The target was methylated-DNA--[protein]-cysteine S-methyltransferase from Pseudomonadota, a repair protein that transfers alkyl groups from damaged DNA to one of its own cysteines. The site was a surface of helices and loops, approached by a 73-residue helical minibinder.

Target sequence: MHTTIRYAWGQSSLGDFIAARSERGLVMFEFSDRRAASLDALRERFANADIVEDAAGLGGTVAKLAGLIDHPEQDIDLPLDLHGSDYEQRVWEALRAIPAGKTTSYGDIAAKLGNPREAREVAEACAANTIAILVPCHRVVKKDGSLSGYRWGFTRKRTLLSREQKAVAFELA

Starting binder: FEPLSPKTQRLQSIDEKEAAVFKSVAQMESHLAELRDLLATLDPDNEDDLFGIALLKYMIRRLKMLIRKAKAQ

Here is the predicted structure of the unmutated complex.
Amino acid sequence: MHTTIRYAWGQSSLGDFIAARSERGLVMFEFSDRRAASLDALRERFANADIVEDAAGLGGTVAKLAGLIDHPEQDIDLPLDLHGSDYEQRVWEALRAIPAGKTTSYGDIAAKLGNPREAREVAEACAANTIAILVPCHRVVKKDGSLSGYRWGFTRKRTLLSREQKAVAFELA
Amino acid sequence: FEPLSPKTQRLQSIDEKEAAVFKSVAQMESHLAELRDLLATLDPDNEDDLFGIALLKYMIRRLKMLIRKAKAQ
Repeated sequence: MHTTIRYAWGQSSLGDFIAARSERGLVMFEFSDRRAASLDALRERFANADIVEDAAGLGGTVAKLAGLIDHPEQDIDLPLDLHGSDYEQRVWEALRAIPAGKTTSYGDIAAKLGNPREAREVAEACAANTIAILVPCHRVVKKDGSLSGYRWGFTRKRTLLSREQKAVAFELA
Repeated sequence: FEPLSPKTQRLQSIDEKEAAVFKSVAQMESHLAELRDLLATLDPDNEDDLFGIALLKYMIRRLKMLIRKAKAQ
């Protein structure tokens, strides 16, 4: 079977990003400090696919994602096409249930998935996430509430969490 | 904010180096050694180290792939 992956570059308040889609939905949304590295990662992940830049076709998607970076608490209607092991997809779906402005720990996610001893596997799934914000691995923190690392940089994680907390506080005022 | 732990400070510093443009295989191999050294200091039985371990393993895998590509030229 021949699959086409379309991608485009975006700009945001937290730097540039790549967005990529299959016919089923978004397969990649990652902050990009170096375009060549991001494109290499896309090509390696979808080695048997036709990889095509499509800035015009993805213009609406890019605009929605740039807006999401500014307002990470907002729901946007973009279908996702999640590629990973069955366990990784279960973790990513559990991450999507974490409300904006809230955080949880790797152990808490593992317990929700049925085995609190699997915190390592949850952390691995978070590190494997290719869809920033919409799969909100930035909302998973250390047990003591302090920030862990983030695939796309600690500063981006801190800023996204701060934006969510500020938005929730404003809505309650 | 509370000050970052020494392990978290090292992980954050390596995060920032991943944004850097590597100019040579020697630079990539030096960075790979640094990632391996940091990974060796983390405890897989400590929940607070689990994401750092996972991230470092991902970064190591990608860097090894880049080194292989660079050497194949």

The binder's third helix supplied most of the starting interface, from Glu47 beside target Gly107 and Lys143 to Tyr58 beside target Arg151. Its first helix reached target Asp33, Lys142 and Phe154. Each mutant was compared with its parent, the best design up to that point. Every structure, gain, loss and tie described here was computed, not measured.

## Ala54 to Thr

Changing binder Ala54 to Thr made the design rank worse. The alanine, in the third helix, had rested against target Glu124, and the mutant could not be placed reliably on the target. Threonine is larger, branches at its beta carbon and is less suited to helices, so crowding or a less stable helix may have been responsible.

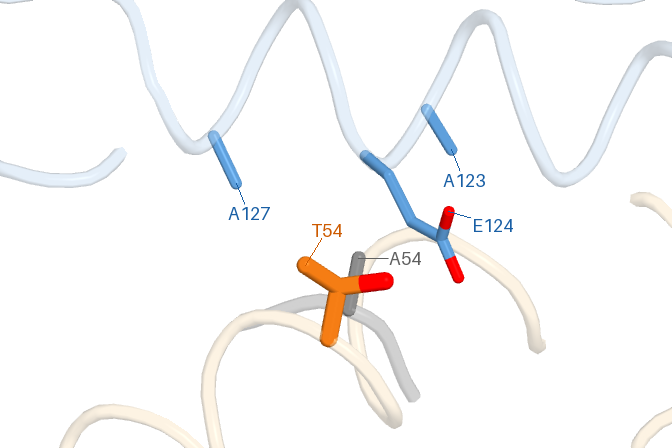
Binder Ala54 to Thr, with the old side chain in gray, the new one in orange, and target Ala123, Glu124 and Ala127 in blue. Dashes in these pictures mark polar contacts in a single prediction; only those that persist from model to model count as bonds in the text.

## Asp48 to Leu and Leu55 to Ala

The mutant combining Asp48 to Leu with Leu55 to Ala scored far below the parent. On the third helix, Asp48 had touched target Lys142 and hydrogen-bonded to the Lys143 backbone, while Leu55 lay against target Arg151. Leucine's side chain cannot make that bond and alanine has little reach, but no dependable model of the complex emerged to show which loss mattered.

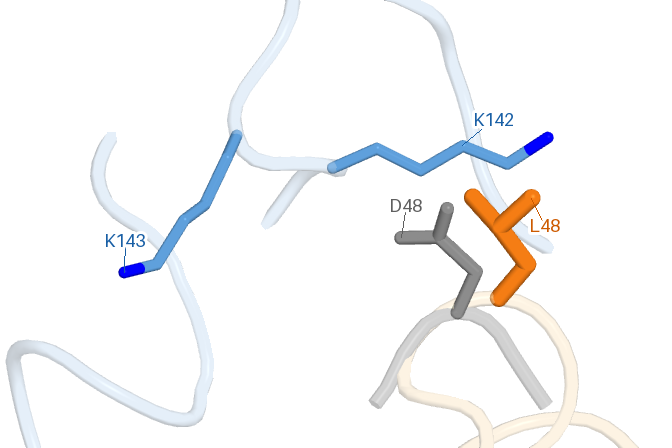
Binder Asp48 to Leu, beside target Lys142 and Lys143.

## Glu47 to Tyr and Leu50 to Arg

Together, Glu47 to Tyr and Leu50 to Arg ranked far worse. Glu47 had formed a hydrogen bond to the backbone of target Gly107 and a salt bridge with Lys143, and Leu50 had leaned on target Ala119 and Arg120. The mutant's placement was uncertain. Removing a carboxylate and adding a positive charge near two basic target residues were both plausible costs.

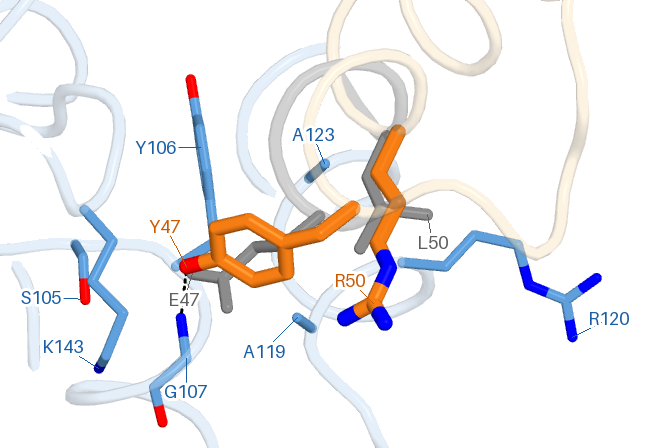
Binder Glu47 to Tyr and Leu50 to Arg, near target Gly107, Ala119, Arg120 and Lys143.

## Phe51 to Ile

With Phe51 to Ile, the design ranked far better and became the parent. Projecting from the third helix, the ring had contacted target Tyr106, Cys126, Ala127, Gly149 and Tyr150. Isoleucine kept Tyr106 and Gly149 and added Ala123, while binder Leu55, one turn along, gained target Ala127, Gly149 and Tyr150. The smaller hydrophobic side chain apparently let its neighbor settle onto surface that the ring had occupied.

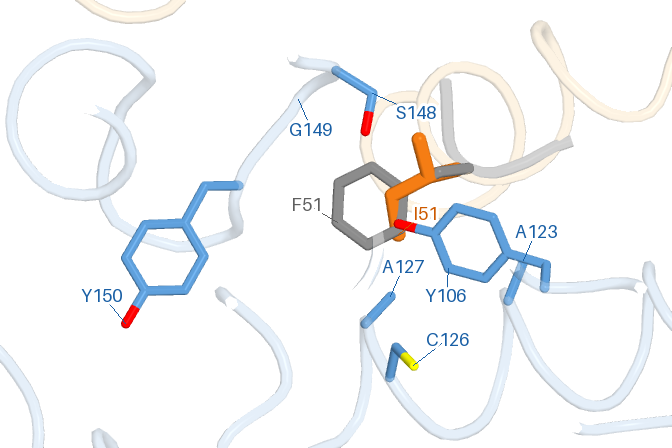
Binder Phe51 to Ile, among target Tyr106, Ala123, Ala127, Gly149 and Tyr150.

## Phe1 to Met and Leu11 to Ile

Pairing Phe1 to Met with Leu11 to Ile put the mutant far below its parent. The terminal methionine reached target Leu147 and Arg158, where phenylalanine had made no stable contact. In the first helix, however, position 11 lost a faint touch on target Gly149, and binder Asp15 lost its contact with target Gly153 and its hydrogen bond to the Phe154 backbone. The beta-branched isoleucine may have shifted this helix, although neither edit was tested alone.

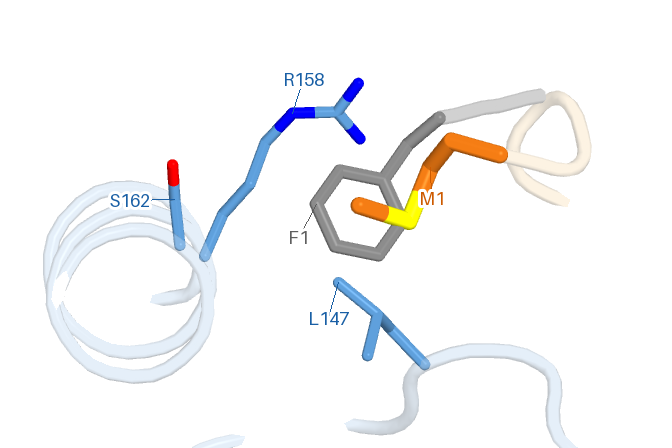
Binder Phe1 to Met, with target Leu147, Arg158 and Ser162.

## Glu2 to Leu and Arg62 to Met

Glu2 to Leu and Arg62 to Met left the ranking essentially unchanged and were not kept. Neither residue at position 2 engaged the target consistently. Methionine at 62, in the third helix, removed a positive charge near target Arg34 and grazed Glu44, while binder Asp48 lost its hydrogen bond to target Lys143. These effects may have been small or may have cancelled.

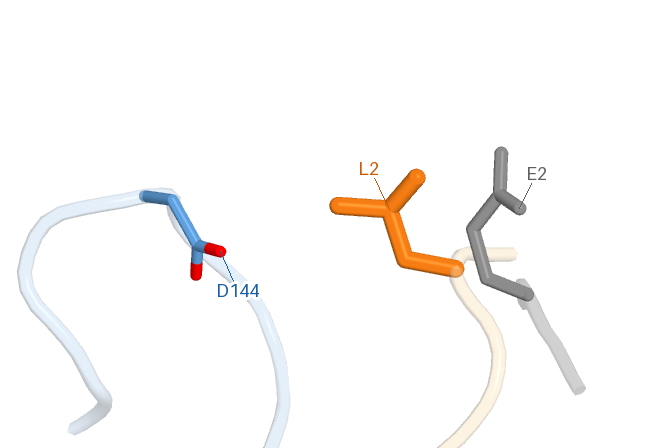
Binder Glu2 to Leu, shown with target Asp144.

## Glu47 to Ile

The single edit Glu47 to Ile ranked far worse. In the parent, the glutamate had hydrogen-bonded to the backbone of target Tyr106 and Gly107 and lain against Tyr106, Ala119 and Lys143. With isoleucine, no convincing arrangement of the complex was found. A hydrocarbon side chain cannot make those bonds, which suggested that the carboxylate helped anchor the third helix.

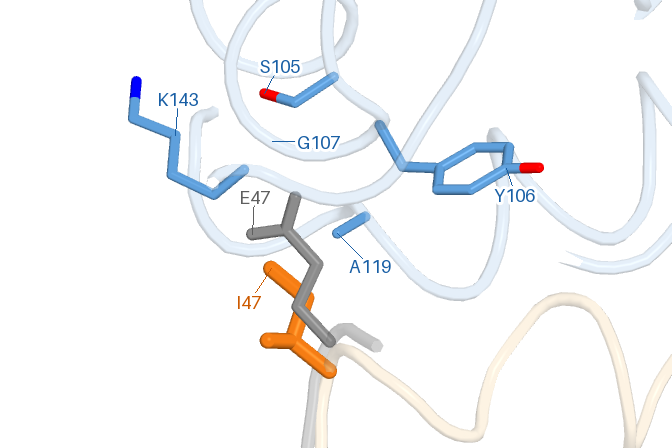
Binder Glu47 to Ile, beside target Tyr106, Gly107, Ala119 and Lys143.

## Thr8 to Asp

Thr8 to Asp scored above the parent and was carried forward. At this first-helix position, a hydrogen bond to target Lys142 became a salt bridge, and contact with Phe154 remained. Binder Phe1 also gained target Leu161. The charge pairing probably helped enough to outweigh the hydrogen bonds to the target backbone that binder Asp15 and Asp48 lost.

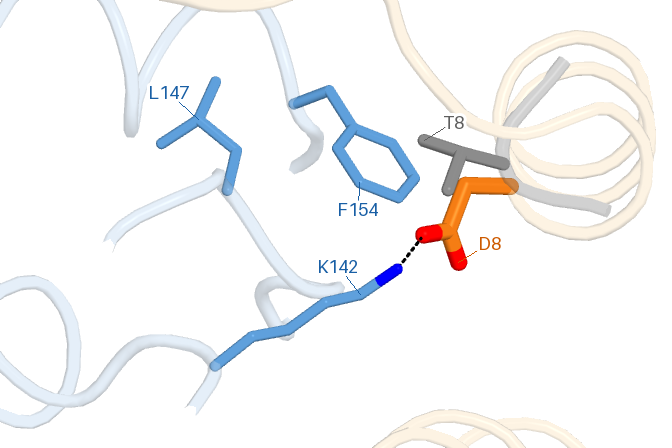
Binder Thr8 to Asp, with target Lys142, Leu147 and Phe154.

## Gln12 to Glu and Ile51 to Phe

A mutant carrying Gln12 to Glu and Ile51 to Phe ranked worse. Position 12, in the first helix, stayed against target Phe154. The restored ring at 51 reached target Cys126, Tyr150 and Arg151, but binder Leu55 came away from target Ala127, Gly149 and Tyr150. This reversal of the earlier rearrangement made phenylalanine the likelier cause, though the glutamate could not be excluded.

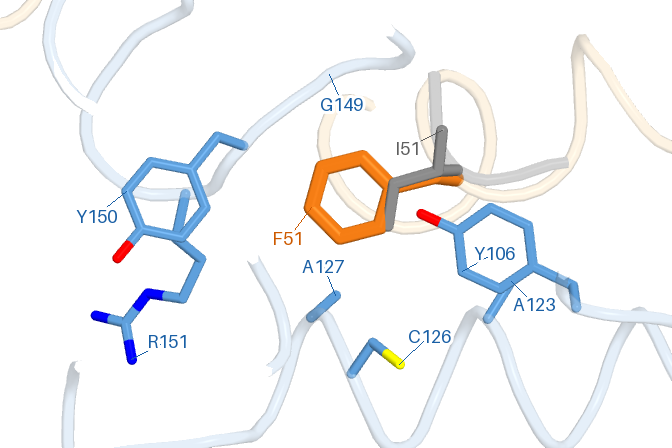
Binder Ile51 to Phe, among target Tyr106, Cys126, Ala127, Tyr150 and Arg151.

## Gln12 to Lys

Gln12 to Lys scored about level with the parent, which was retained. Lysine lay against target Phe154 just as glutamine had. The aromatic ring probably met the methylene groups common to both side chains, leaving the charge at the tip with little influence.

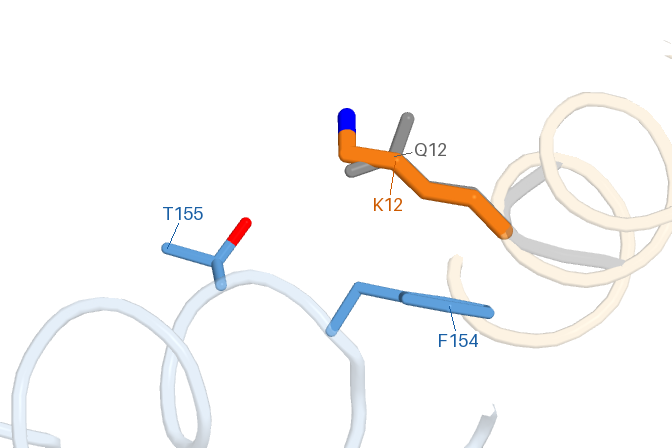
Binder Gln12 to Lys, near target Phe154 and Thr155.

## Thr41 to Val and Tyr58 to Arg

The design ranked better with Thr41 to Val and Tyr58 to Arg, and both edits were kept. Position 41, in the second helix, had no lasting target contact before or after. At 58, tyrosine's hydrogen bond to target Arg151 gave way to an arginine that bonded to the backbone of target Ala127 and lay across Ala127 and Ala128. Binder Ile51 also gained contact with Ala127. Arginine is well suited to reaching backbone carbonyls, which may have offset its closeness to the positive Arg151, but valine could also have contributed.

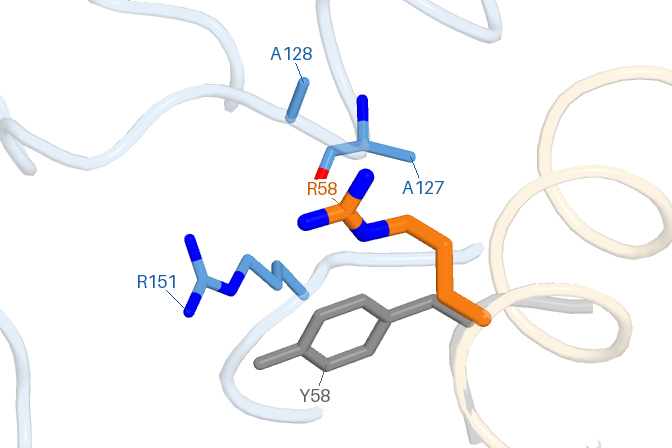
Binder Tyr58 to Arg, beside target Ala127, Ala128 and Arg151.

## Leu11 to Phe and Asp15 to Thr

Leu11 to Phe with Asp15 to Thr made no clear difference to the ranking, and the parent stood. Phenylalanine took over leucine's contact with target Phe154, consistent with a position that accepted either hydrophobic side chain. Threonine made no regular target contact, but Asp15 had only brushed target Tyr150, Gly153 and Phe154, so there was apparently little to lose.

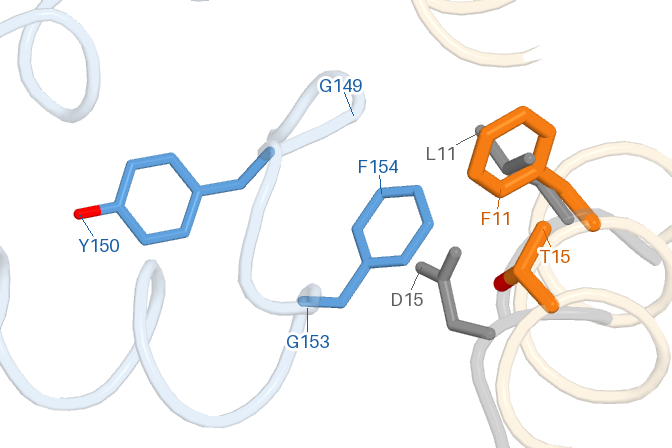
Binder Leu11 to Phe and Asp15 to Thr, with target Gly149, Tyr150, Gly153 and Phe154.

## Gln12 to Met

The Gln12 to Met mutant ranked about the same as its parent and was set aside. Methionine preserved the contact with target Phe154, while binder Ile51 lost target Ala127 and binder Arg62 came near the like charge of target Arg151. A more hydrophobic side chain at 12 thus brought no net advantage.

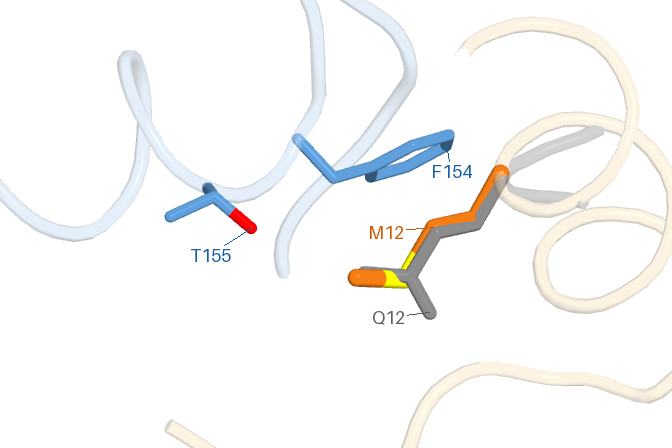
Binder Gln12 to Met, near target Phe154 and Thr155.

## Ile51 to His

Ile51 to His scored below the parent. Histidine still touched target Tyr106, Ala123 and Ala127, and it formed hydrogen bonds to Tyr106 and the Gly149 backbone, but it gave up isoleucine's packing against Ser148 and Gly149. Burying a polar ring costs its interactions with water, and the new bonds may not have repaid that cost.

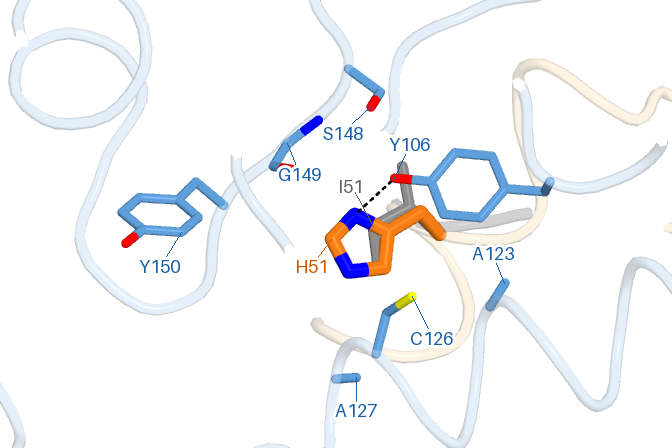
Binder Ile51 to His, among target Tyr106, Ala123, Ala127, Ser148 and Gly149.

## Gly52 to Asp and Arg58 to Tyr

Combining Gly52 to Asp and Arg58 to Tyr, both in the third helix, gave a mutant that ranked worse. Where glycine had made no firm contact, aspartate hydrogen-bonded to the backbone of target Gly149, but binder Ile51 lost its contact with that residue. Tyrosine merely grazed target Arg151, in place of arginine's hold on Ala127 and Ala128. Either edit could have been costly, and backbone hydrogen bonds regained by binder Asp15 and Asp48 did not compensate.

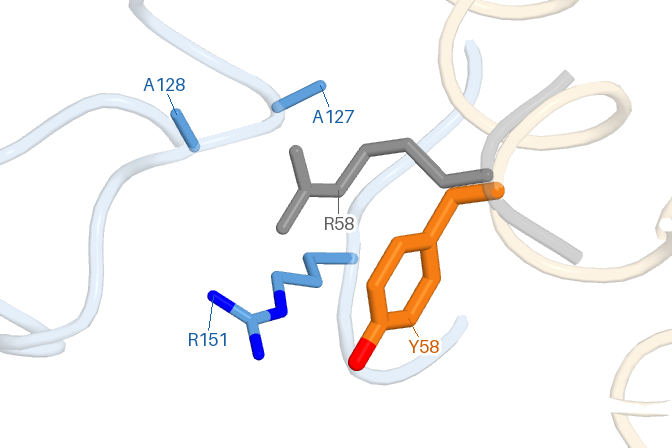
Binder Arg58 to Tyr, beside target Ala127, Ala128 and Arg151.

## Phe1 to Tyr

Phe1 to Tyr roughly tied with the parent and was not adopted. In this parent, the terminal phenylalanine rested on target Leu147, Arg158 and Leu161, whereas tyrosine kept only Arg158. The two leucine contacts therefore seemed to contribute little, perhaps because a chain end is mobile.

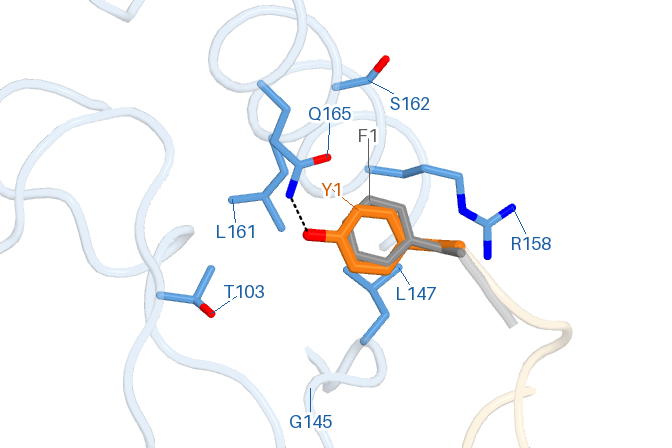
Binder Phe1 to Tyr, with target Leu147, Arg158 and Leu161.

## Ile51 to Phe and Ala54 to Pro

With Ile51 to Phe and Ala54 to Pro, the design scored far below the parent. The ring again extended to target Cys126, Tyr150 and Arg151, and proline touched target Ala127 as well as Glu124. Binder Phe1, Glu47 and Leu55 lost contacts with target Arg158, Ala119 and Ala127, respectively. Proline lacks the amide hydrogen used in helical bonding, so it may have added distortion to an already unfavorable ring.

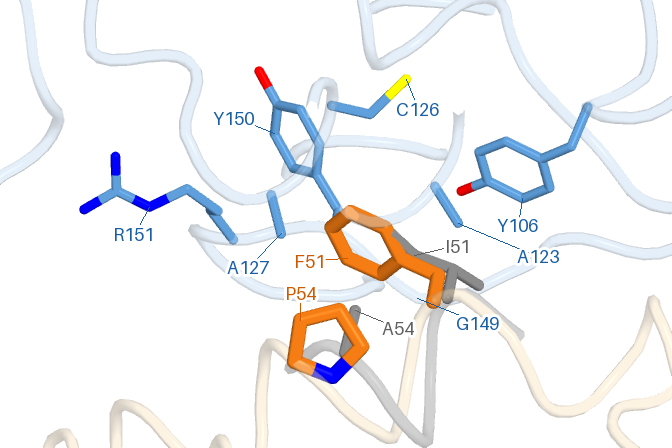
Binder Ile51 to Phe and Ala54 to Pro, near target Tyr106, Cys126, Ala127, Tyr150 and Arg151.

## Glu2 to Pro and Asp15 to Gln

Glu2 to Pro together with Asp15 to Gln ranked better, and both were retained. Proline, here in the terminal loop, met target Ser146, where glutamate had found no steady partner. In the first helix, glutamine replaced aspartate's glancing contacts with a hydrogen bond to the backbone of target Tyr150. Glutamine's extra reach, a stiffer loop or both could explain the gain.

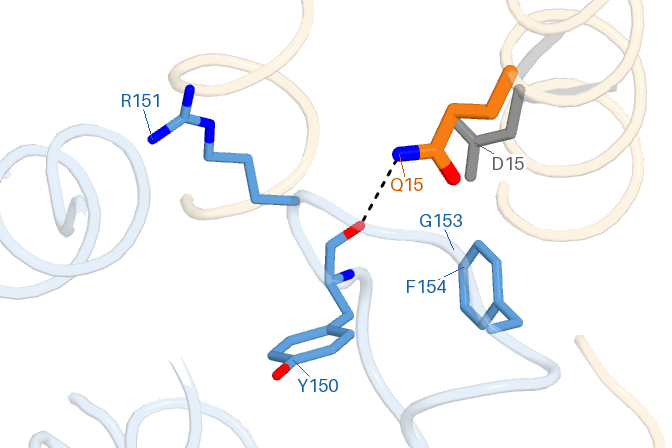
Binder Asp15 to Gln, beside target Tyr150, Arg151, Gly153 and Phe154.

## The best design and the target's preferences

The best design carried Glu2 to Pro, Thr8 to Asp, Asp15 to Gln, Thr41 to Val, Phe51 to Ile and Tyr58 to Arg. It ranked far better than the start, and its interface was predicted with confidence.

Final binder: FPPLSPKDQRLQSIQEKEAAVFKSVAQMESHLAELRDLLAVLDPDNEDDLIGIALLKRMIRRLKMLIRKAKAQ

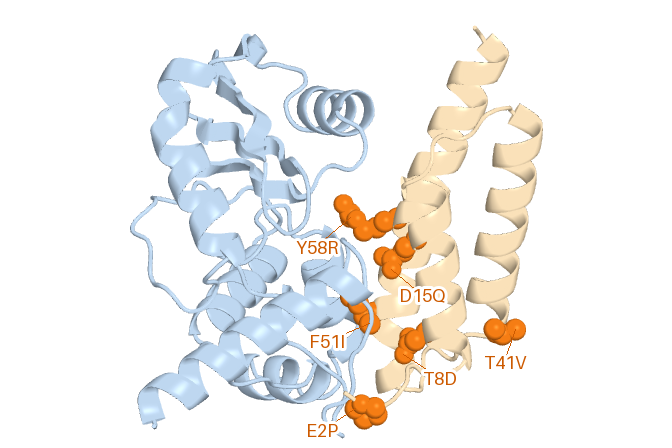
The final complex, with the target in pale blue, the binder in pale orange and the side chains that differ from the start as orange spheres.

The predictions favored a binder whose third helix combined a polar anchor with closely fitted hydrophobic side chains. The clearest preferences were glutamate at 47, bonding to the backbone of target Tyr106 and Gly107, and isoleucine at 51, leaving room for Leu55 against target Ala127, Gly149 and Tyr150. A small alanine suited 54. Asp48, Leu50, Leu55 and an arginine at 58 reaching the target backbone were also favored, though only on the evidence of paired edits.

On the binder's first helix, the predictions favored aspartate at 8, opposite target Lys142. Target Phe154 accepted leucine or phenylalanine at 11 and glutamine, lysine or methionine at 12. Glutamine at 15 helped in combination with proline at 2.

The predictions argued against replacing the carboxylate at 47, placing phenylalanine or histidine at 51, and putting threonine, or probably proline, at 54. Methionine at 1 with isoleucine at 11 was also a pairing to avoid. Extra hydrogen bonds from positions 51 and 52 were not favored in mutants that gave up packing against the target loop at Gly149.